Interviewer: What is the target, and where does the binder sit?

Designer: It is a tryptophan-rich sensory protein from Chloroflexota. The site is a largely hydrophobic helical surface with charged residues toward one end, and the second helix of a 68-residue minibinder lies along it. All structures and binding effects here are computed from models, not measured.

Interviewer: The target sequence is MKWSSRVSYFLAGACFTNAVPHLIIAATGRRNLTPFGRDSSPGVNLLWSGINFASGYLLVRFADRHTGEDKANGKTWLVPYETGRFCWSLFGVLYAWFTSRSVGSEAKRSLP

The starting binder is PSFKELLEQALKDAIEKLGDDIAEFAEKVANAFDSADSEDEVEDAYLKVARTVTLIFLLQQTLIAITN

Is binding preserved, improved or reduced by changing the binder's Ala50 to Leu and Ala65 to Leu?

Designer: Improved, by prediction. Ala50 only grazes the target's Glu82, whereas Leu50 rests against Glu82, Thr83 and Phe86. Ala65 has no stable contact, while Leu65 reaches the target's Ile25 and Ala96. The longer side chains probably fill empty space, though neither can be credited separately. Both enter the baseline, the best design so far.

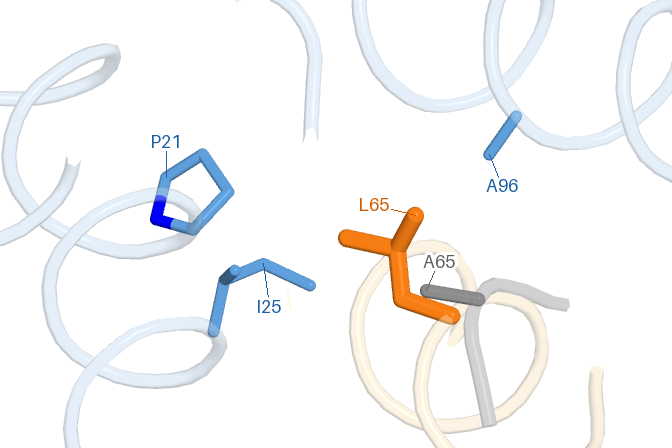
Ala65 to Leu near Pro21, Ile25 and Ala96, with the old side chain gray, the new one orange and target residues blue. In every panel, a dashed line is a polar contact in that particular model; only those that persist from model to model count as bonds in the text.

Interviewer: What about Ala36 to Asp with Thr62 to Ile? Worth it?

Designer: Probably, yes: a large gain is predicted. Position 36 has no steady target contact either way. Thr62 touches the target's Ile24, and Ile62 adds Pro21, while the binder's Phe3 also settles against Ile24. Replacing a hydroxyl with hydrocarbon plausibly suits this nonpolar patch, but Asp36 may contribute too. Both changes join the baseline.

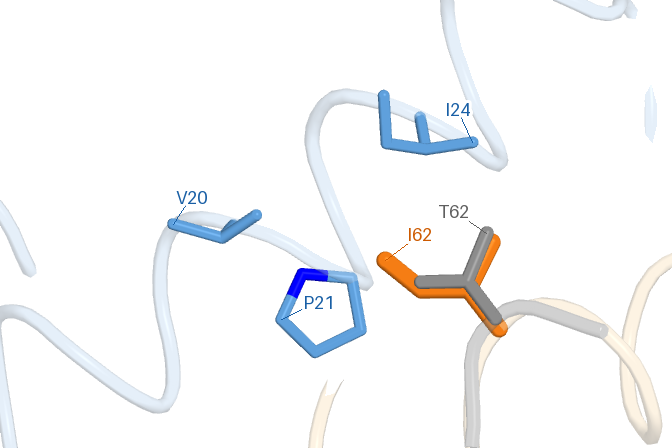
Thr62 to Ile beside the target's Val20, Pro21 and Ile24.

Interviewer: How would Thr54 to Glu with Phe57 to Asn alter the interaction?

Designer: It would weaken it greatly, the model predicts. Thr54 packs against the target's Arg85 and Phe86 and hydrogen-bonds to the Phe86 backbone; Glu54 forms a salt bridge with Arg85 but leaves Phe86. Phe57 spans the target's Phe86, Ser89, Leu90 and Val93, while Asn57 keeps only Ser89, with a hydrogen bond. The polar gains apparently cannot repay the lost packing.

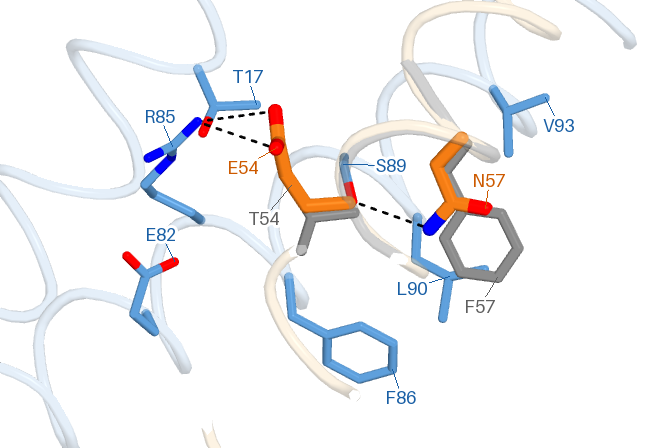
Thr54 to Glu and Phe57 to Asn, with the target's Arg85, Phe86, Ser89, Leu90 and Val93.

Interviewer: Is Leu50 to Glu with Thr54 to Leu predicted to improve on the baseline?

Designer: No, it is a big step backward. The model finds no reliable placement for this mutant, so there are no new contacts to read. In the baseline, Leu50 lies against the target's Glu82 and Phe86. A glutamate there might repel Glu82, but Leu54 could equally be responsible.

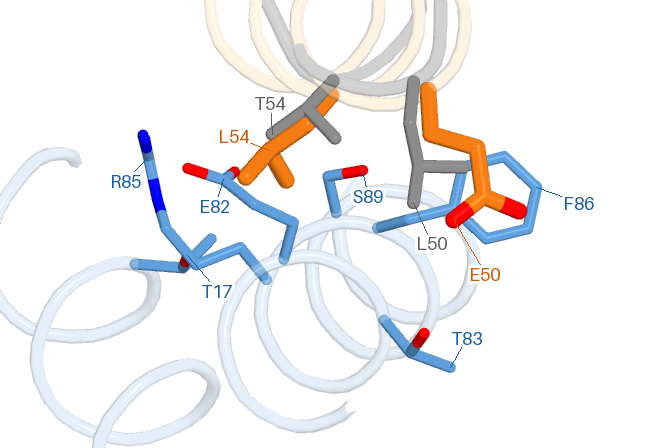
Leu50 to Glu and Thr54 to Leu, overlaid on the earlier pose near the target's Glu82, Arg85 and Phe86.

Interviewer: Is Leu58 to Ile harmful or helpful?

Designer: Neither, according to the prediction. Both side chains touch the target's Thr17. They are equally large and similarly hydrophobic, and the different branching seems to matter little. The baseline keeps leucine.

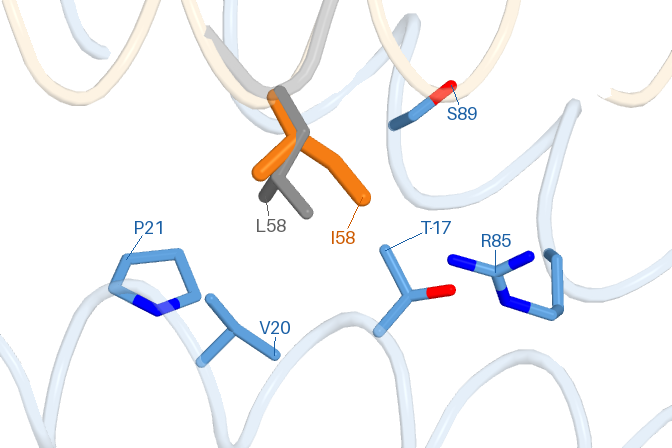
Leu58 to Ile near the target's Thr17, Val20 and Pro21.

Interviewer: Does Leu58 to Ile with Ile64 to Tyr improve binding?

Designer: No, predicted binding is much worse. Ile58 touches the target's Thr17 and Val20, and Tyr64 meets Ala96 and Trp97 just as Ile64 does, but the binder's Thr54 loses its packing against Phe86. Since Ile58 alone is neutral, suspicion falls on the tyrosine, whose bulk may shift the helix.

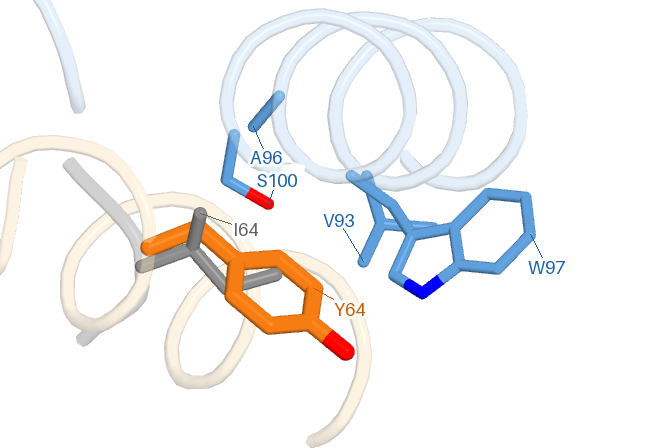
Ile64 to Tyr near the target's Val93, Ala96 and Trp97.

Interviewer: Is binding preserved, improved or reduced with Thr54 to Asn?

Designer: Sharply reduced, in the model. Asn54 keeps threonine's packing on the target's Arg85 and Phe86 and the backbone hydrogen bond, and it adds hydrogen bonds to Glu82. Those contacts don't explain the drop. Extra hydrogen bonds evidently guarantee nothing, and threonine stays.

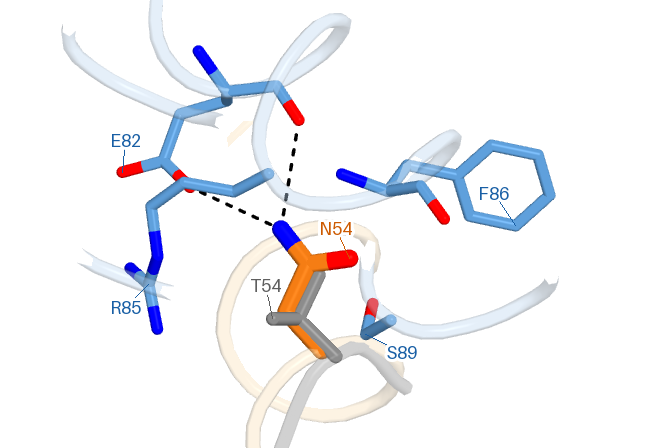
Thr54 to Asn beside the target's Glu82, Arg85 and Phe86.

Interviewer: Would Thr54 to Trp be worth it?

Designer: Probably not; binding is predicted to fall steeply. Threonine's fit against the target's Arg85 and Phe86 gives way to a complex that cannot be modelled with confidence. An indole ring may simply be too large for a position so close to the target's backbone.

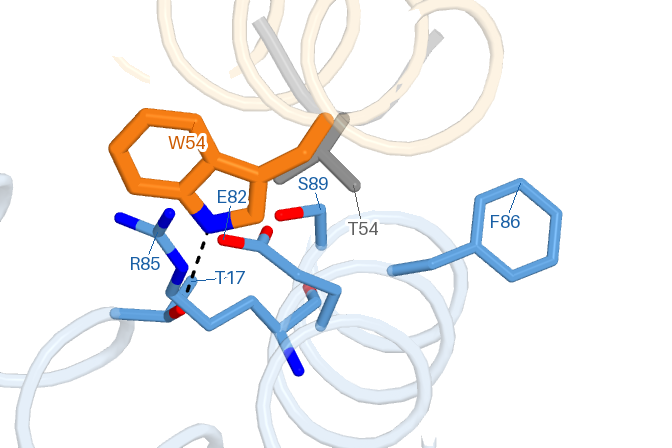
Thr54 to Trp near the target's Thr17, Arg85 and Phe86.

Interviewer: What would Tyr46 to Phe with Leu65 to Lys do to the interaction?

Designer: It likely wouldn't change the predicted strength. Neither ring at 46 holds a steady target contact. Lys65 keeps the target's Ile25, perhaps through its hydrocarbon stem, but loses Ala96. The binder's Leu47 also leaves Leu78 and Val79, and Thr54 loses its backbone hydrogen bond, so those contacts seem dispensable in this mutant. The baseline stands.

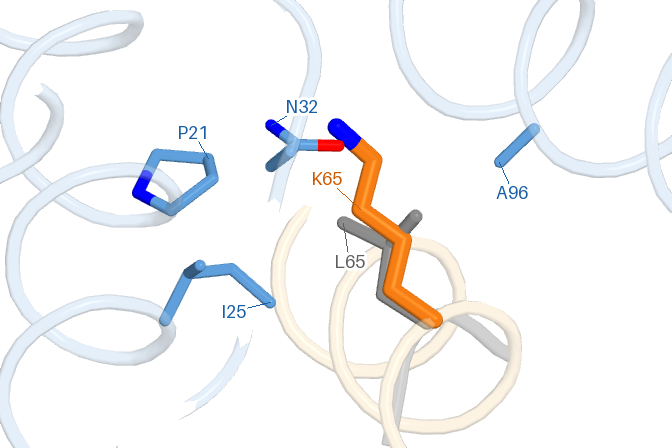
Leu65 to Lys near the target's Ile25, Asn32 and Ala96.

Interviewer: Is the Leu50 to Tyr mutant predicted to beat the baseline?

Designer: No, it falls far behind, with no trustworthy pose. Leucine fits against the target's Glu82 and Phe86, and a rigid ring tipped with a hydroxyl probably needs more room than that space offers.

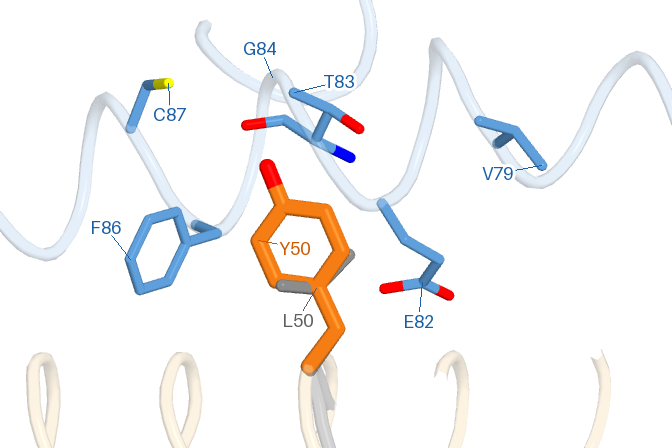
Leu50 to Tyr, superimposed on the earlier pose by the target's Glu82, Thr83 and Phe86.

Interviewer: Is Leu50 to Gln with Leu58 to Met harmful or helpful?

Designer: Very harmful, the prediction suggests. The binder's placement becomes uncertain, so the old contacts, with the target's Glu82 and Phe86 at position 50 and Thr17 at 58, have no readable replacements. A polar amide may be a poor partner for Phe86, but the methionine's share is unknown.

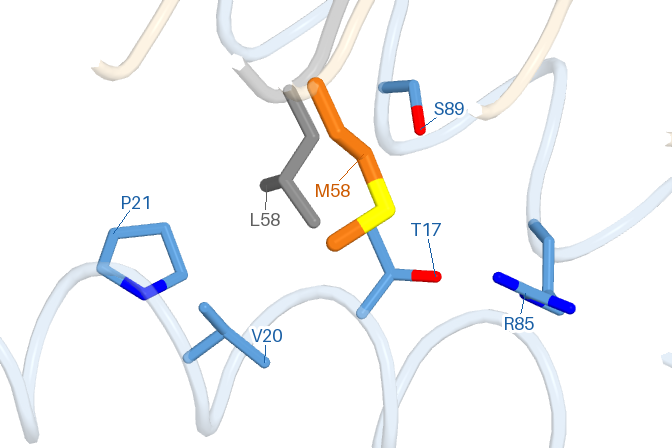
Leu58 to Met near the target's Thr17, Val20 and Pro21.

Interviewer: Does Gln61 to Leu with Leu65 to Glu improve binding?

Designer: No, it makes predicted binding far worse, and no convincing pose emerges. In the baseline, Gln61 nestles among the target's Pro21, Gly92 and Val93, and Leu65 covers Ile25 and Ala96. Branched leucine might fit the first spot badly, or a carboxylate might be unwelcome on the second.

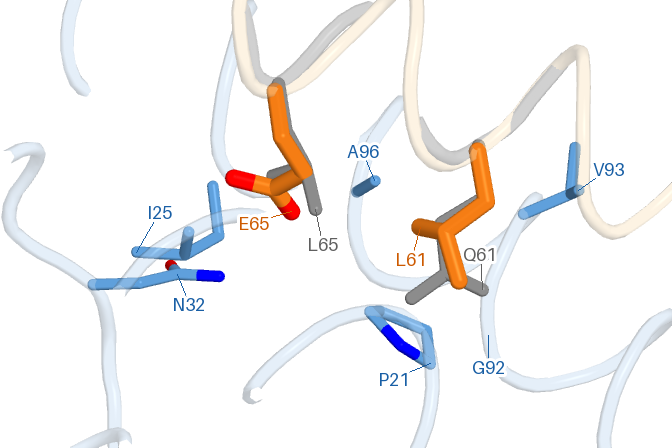
Gln61 to Leu and Leu65 to Glu, with the target's Pro21, Ile25, Gly92, Val93 and Ala96.

Interviewer: Does Phe57 to Thr preserve, improve or reduce binding?

Designer: A reduction is predicted. Thr57 touches and hydrogen-bonds to the target's Ser89 but gives up Phe86, Leu90 and Val93. Asn57 shows the same trade, and here the change stands alone, which suggests that covering this hydrophobic patch is worth more than bonding to the serine within it.

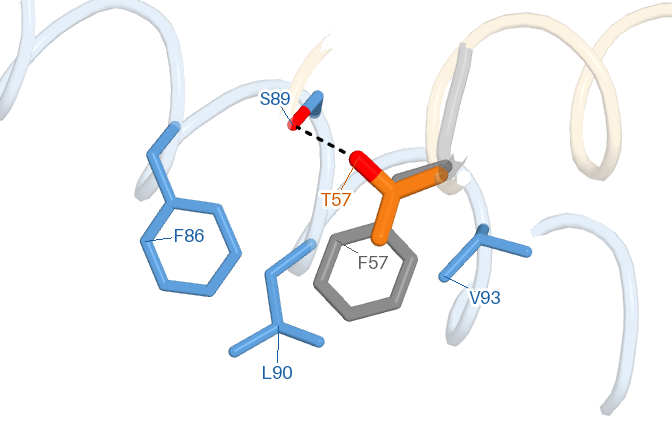
Phe57 to Thr among the target's Phe86, Ser89, Leu90 and Val93.

Interviewer: And Leu50 to Pro, is that worth it?

Designer: Probably not; a large loss of binding is expected, and the model cannot settle on a pose. Proline lacks leucine's reach toward the target's Glu82 and Phe86. It also has no backbone amide hydrogen, so it may distort the helix that carries most of the interface.

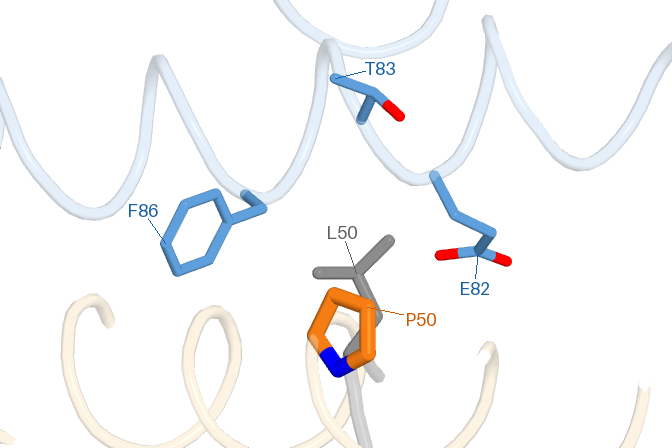
Leu50 to Pro, laid over the earlier pose near the target's Glu82, Thr83 and Phe86.

Interviewer: How would Thr54 to Leu with Phe57 to Ile affect the interaction?

Designer: It would weaken it severely, by prediction, leaving no dependable pose. Both original residues touch the target's Phe86. Leucine may crowd position 54, or isoleucine may cover too little at 57. Being hydrophobic is apparently not enough.

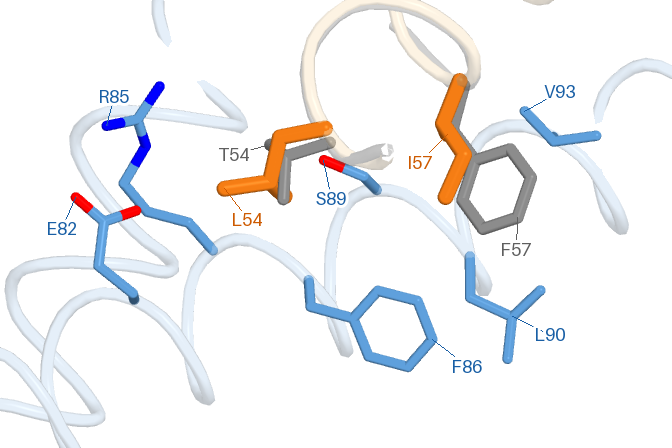
Thr54 to Leu and Phe57 to Ile, with the target's Arg85, Phe86, Leu90 and Val93.

Interviewer: Is Leu65 to Gln with Ile66 to Tyr a predicted improvement on the baseline?

Designer: No, a step backward. Gln65 keeps the target's Ala96 but loses Ile25. Tyr66 retains isoleucine's packing and backbone hydrogen bond with the target's Arg30 and adds Thr28, while the binder's Ile62 slips off Pro21. Lost nonpolar packing may be the cost, though the two changes cannot be separated.

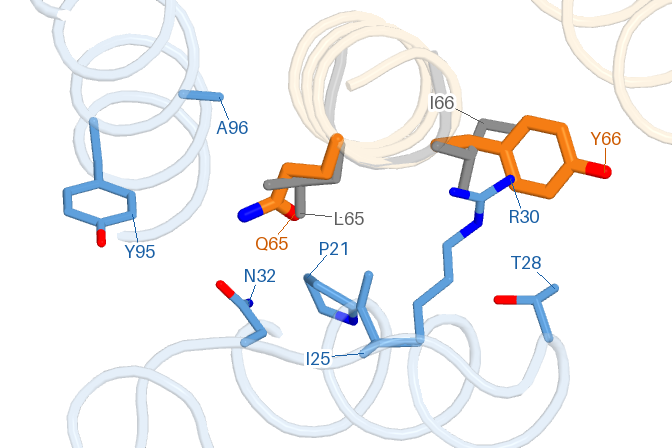
Leu65 to Gln and Ile66 to Tyr near the target's Ile25, Thr28, Arg30 and Ala96.

Interviewer: Is Thr54 to Trp with Ile64 to Tyr harmful or helpful?

Designer: Strongly harmful, as modelled. Trp54 stays on the target's Arg85 and hydrogen-bonds to Thr17 but abandons Phe86. Tyr64 adds Val93 to Ala96 and Trp97. The binder's Arg51 also ends up near the target's Arg85, bringing like charges together. Each change already appears in a much poorer mutant, and combining them rescues nothing.

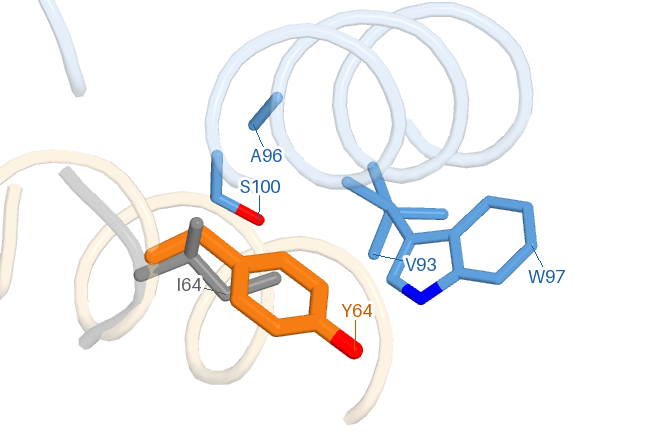
Ile64 to Tyr, shown with the target's Val93, Ala96, Trp97 and Ser100.

Interviewer: Does Leu50 to Phe with Arg51 to Val improve binding?

Designer: No, predicted binding is far worse, and the pose is unreliable. The ring at 50 may be too bulky, as tyrosine seems to be. Valine also removes the long, positive side chain that rests against the target's Glu82. Either could account for it.

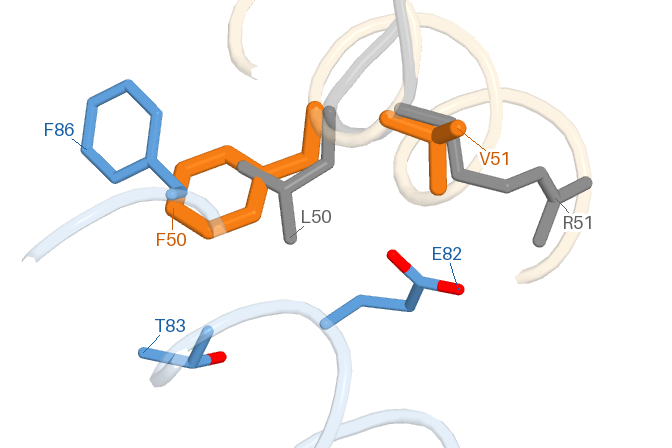
Leu50 to Phe and Arg51 to Val, placed on the earlier pose near the target's Glu82, Thr83 and Phe86.

Interviewer: Is binding preserved, improved or reduced by Phe33 to Asp?

Designer: Improved, the model predicts. Position 33 sits in a binder loop, and neither residue makes steady contact with the target, so contacts don't explain the gain. An indirect effect on the binder's shape is possible. Asp33 is carried forward.

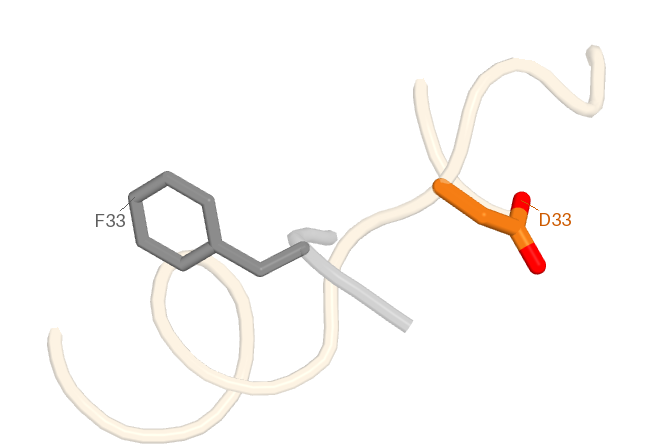
Phe33 to Asp, with the old binder laid onto the new pose and no target residue near enough to draw.

Interviewer: Which design is best overall?

Designer: That last mutant, which carries Phe33 to Asp, Ala36 to Asp, Ala50 to Leu, Thr62 to Ile and Ala65 to Leu. It is predicted to bind far better than the start, with a confidently modelled interface.

Its sequence is PSFKELLEQALKDAIEKLGDDIAEFAEKVANADDSDDSEDEVEDAYLKVLRTVTLIFLLQQILILITN

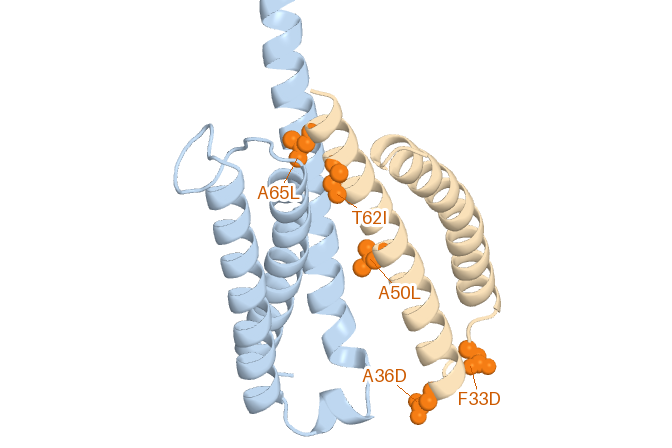
The whole final complex, with the target pale blue, the binder pale orange and the side chains that differ from the start as orange spheres.

Interviewer: So what does this target want from a binder?

Designer: The predictions favor a helix with closely fitted, mostly nonpolar side chains. Around the target's Phe86, that means medium-sized leucine at binder position 50, compact threonine at 54, and phenylalanine at 57 reaching to Leu90 and Val93. Farther along, they favor isoleucine at 62 against Pro21 and Ile24, isoleucine at 64 by Ala96, and leucine at 65 over Ile25 and Ala96. Gln61 remains between Pro21 and Val93, though it is never changed alone. At the charged end, the binder's Asp44 and Arg51 form modelled salt bridges with Lys75 and Glu82.

There is some latitude: 58 accepts isoleucine, and 65 tolerates lysine alongside Phe46. Away from the interface, aspartate is favored at 33. The predictions argue against rings or proline at 50, larger residues at 54, small polar residues at 57 and probably tyrosine at 64, and against giving up close packing for an extra hydrogen bond or salt bridge.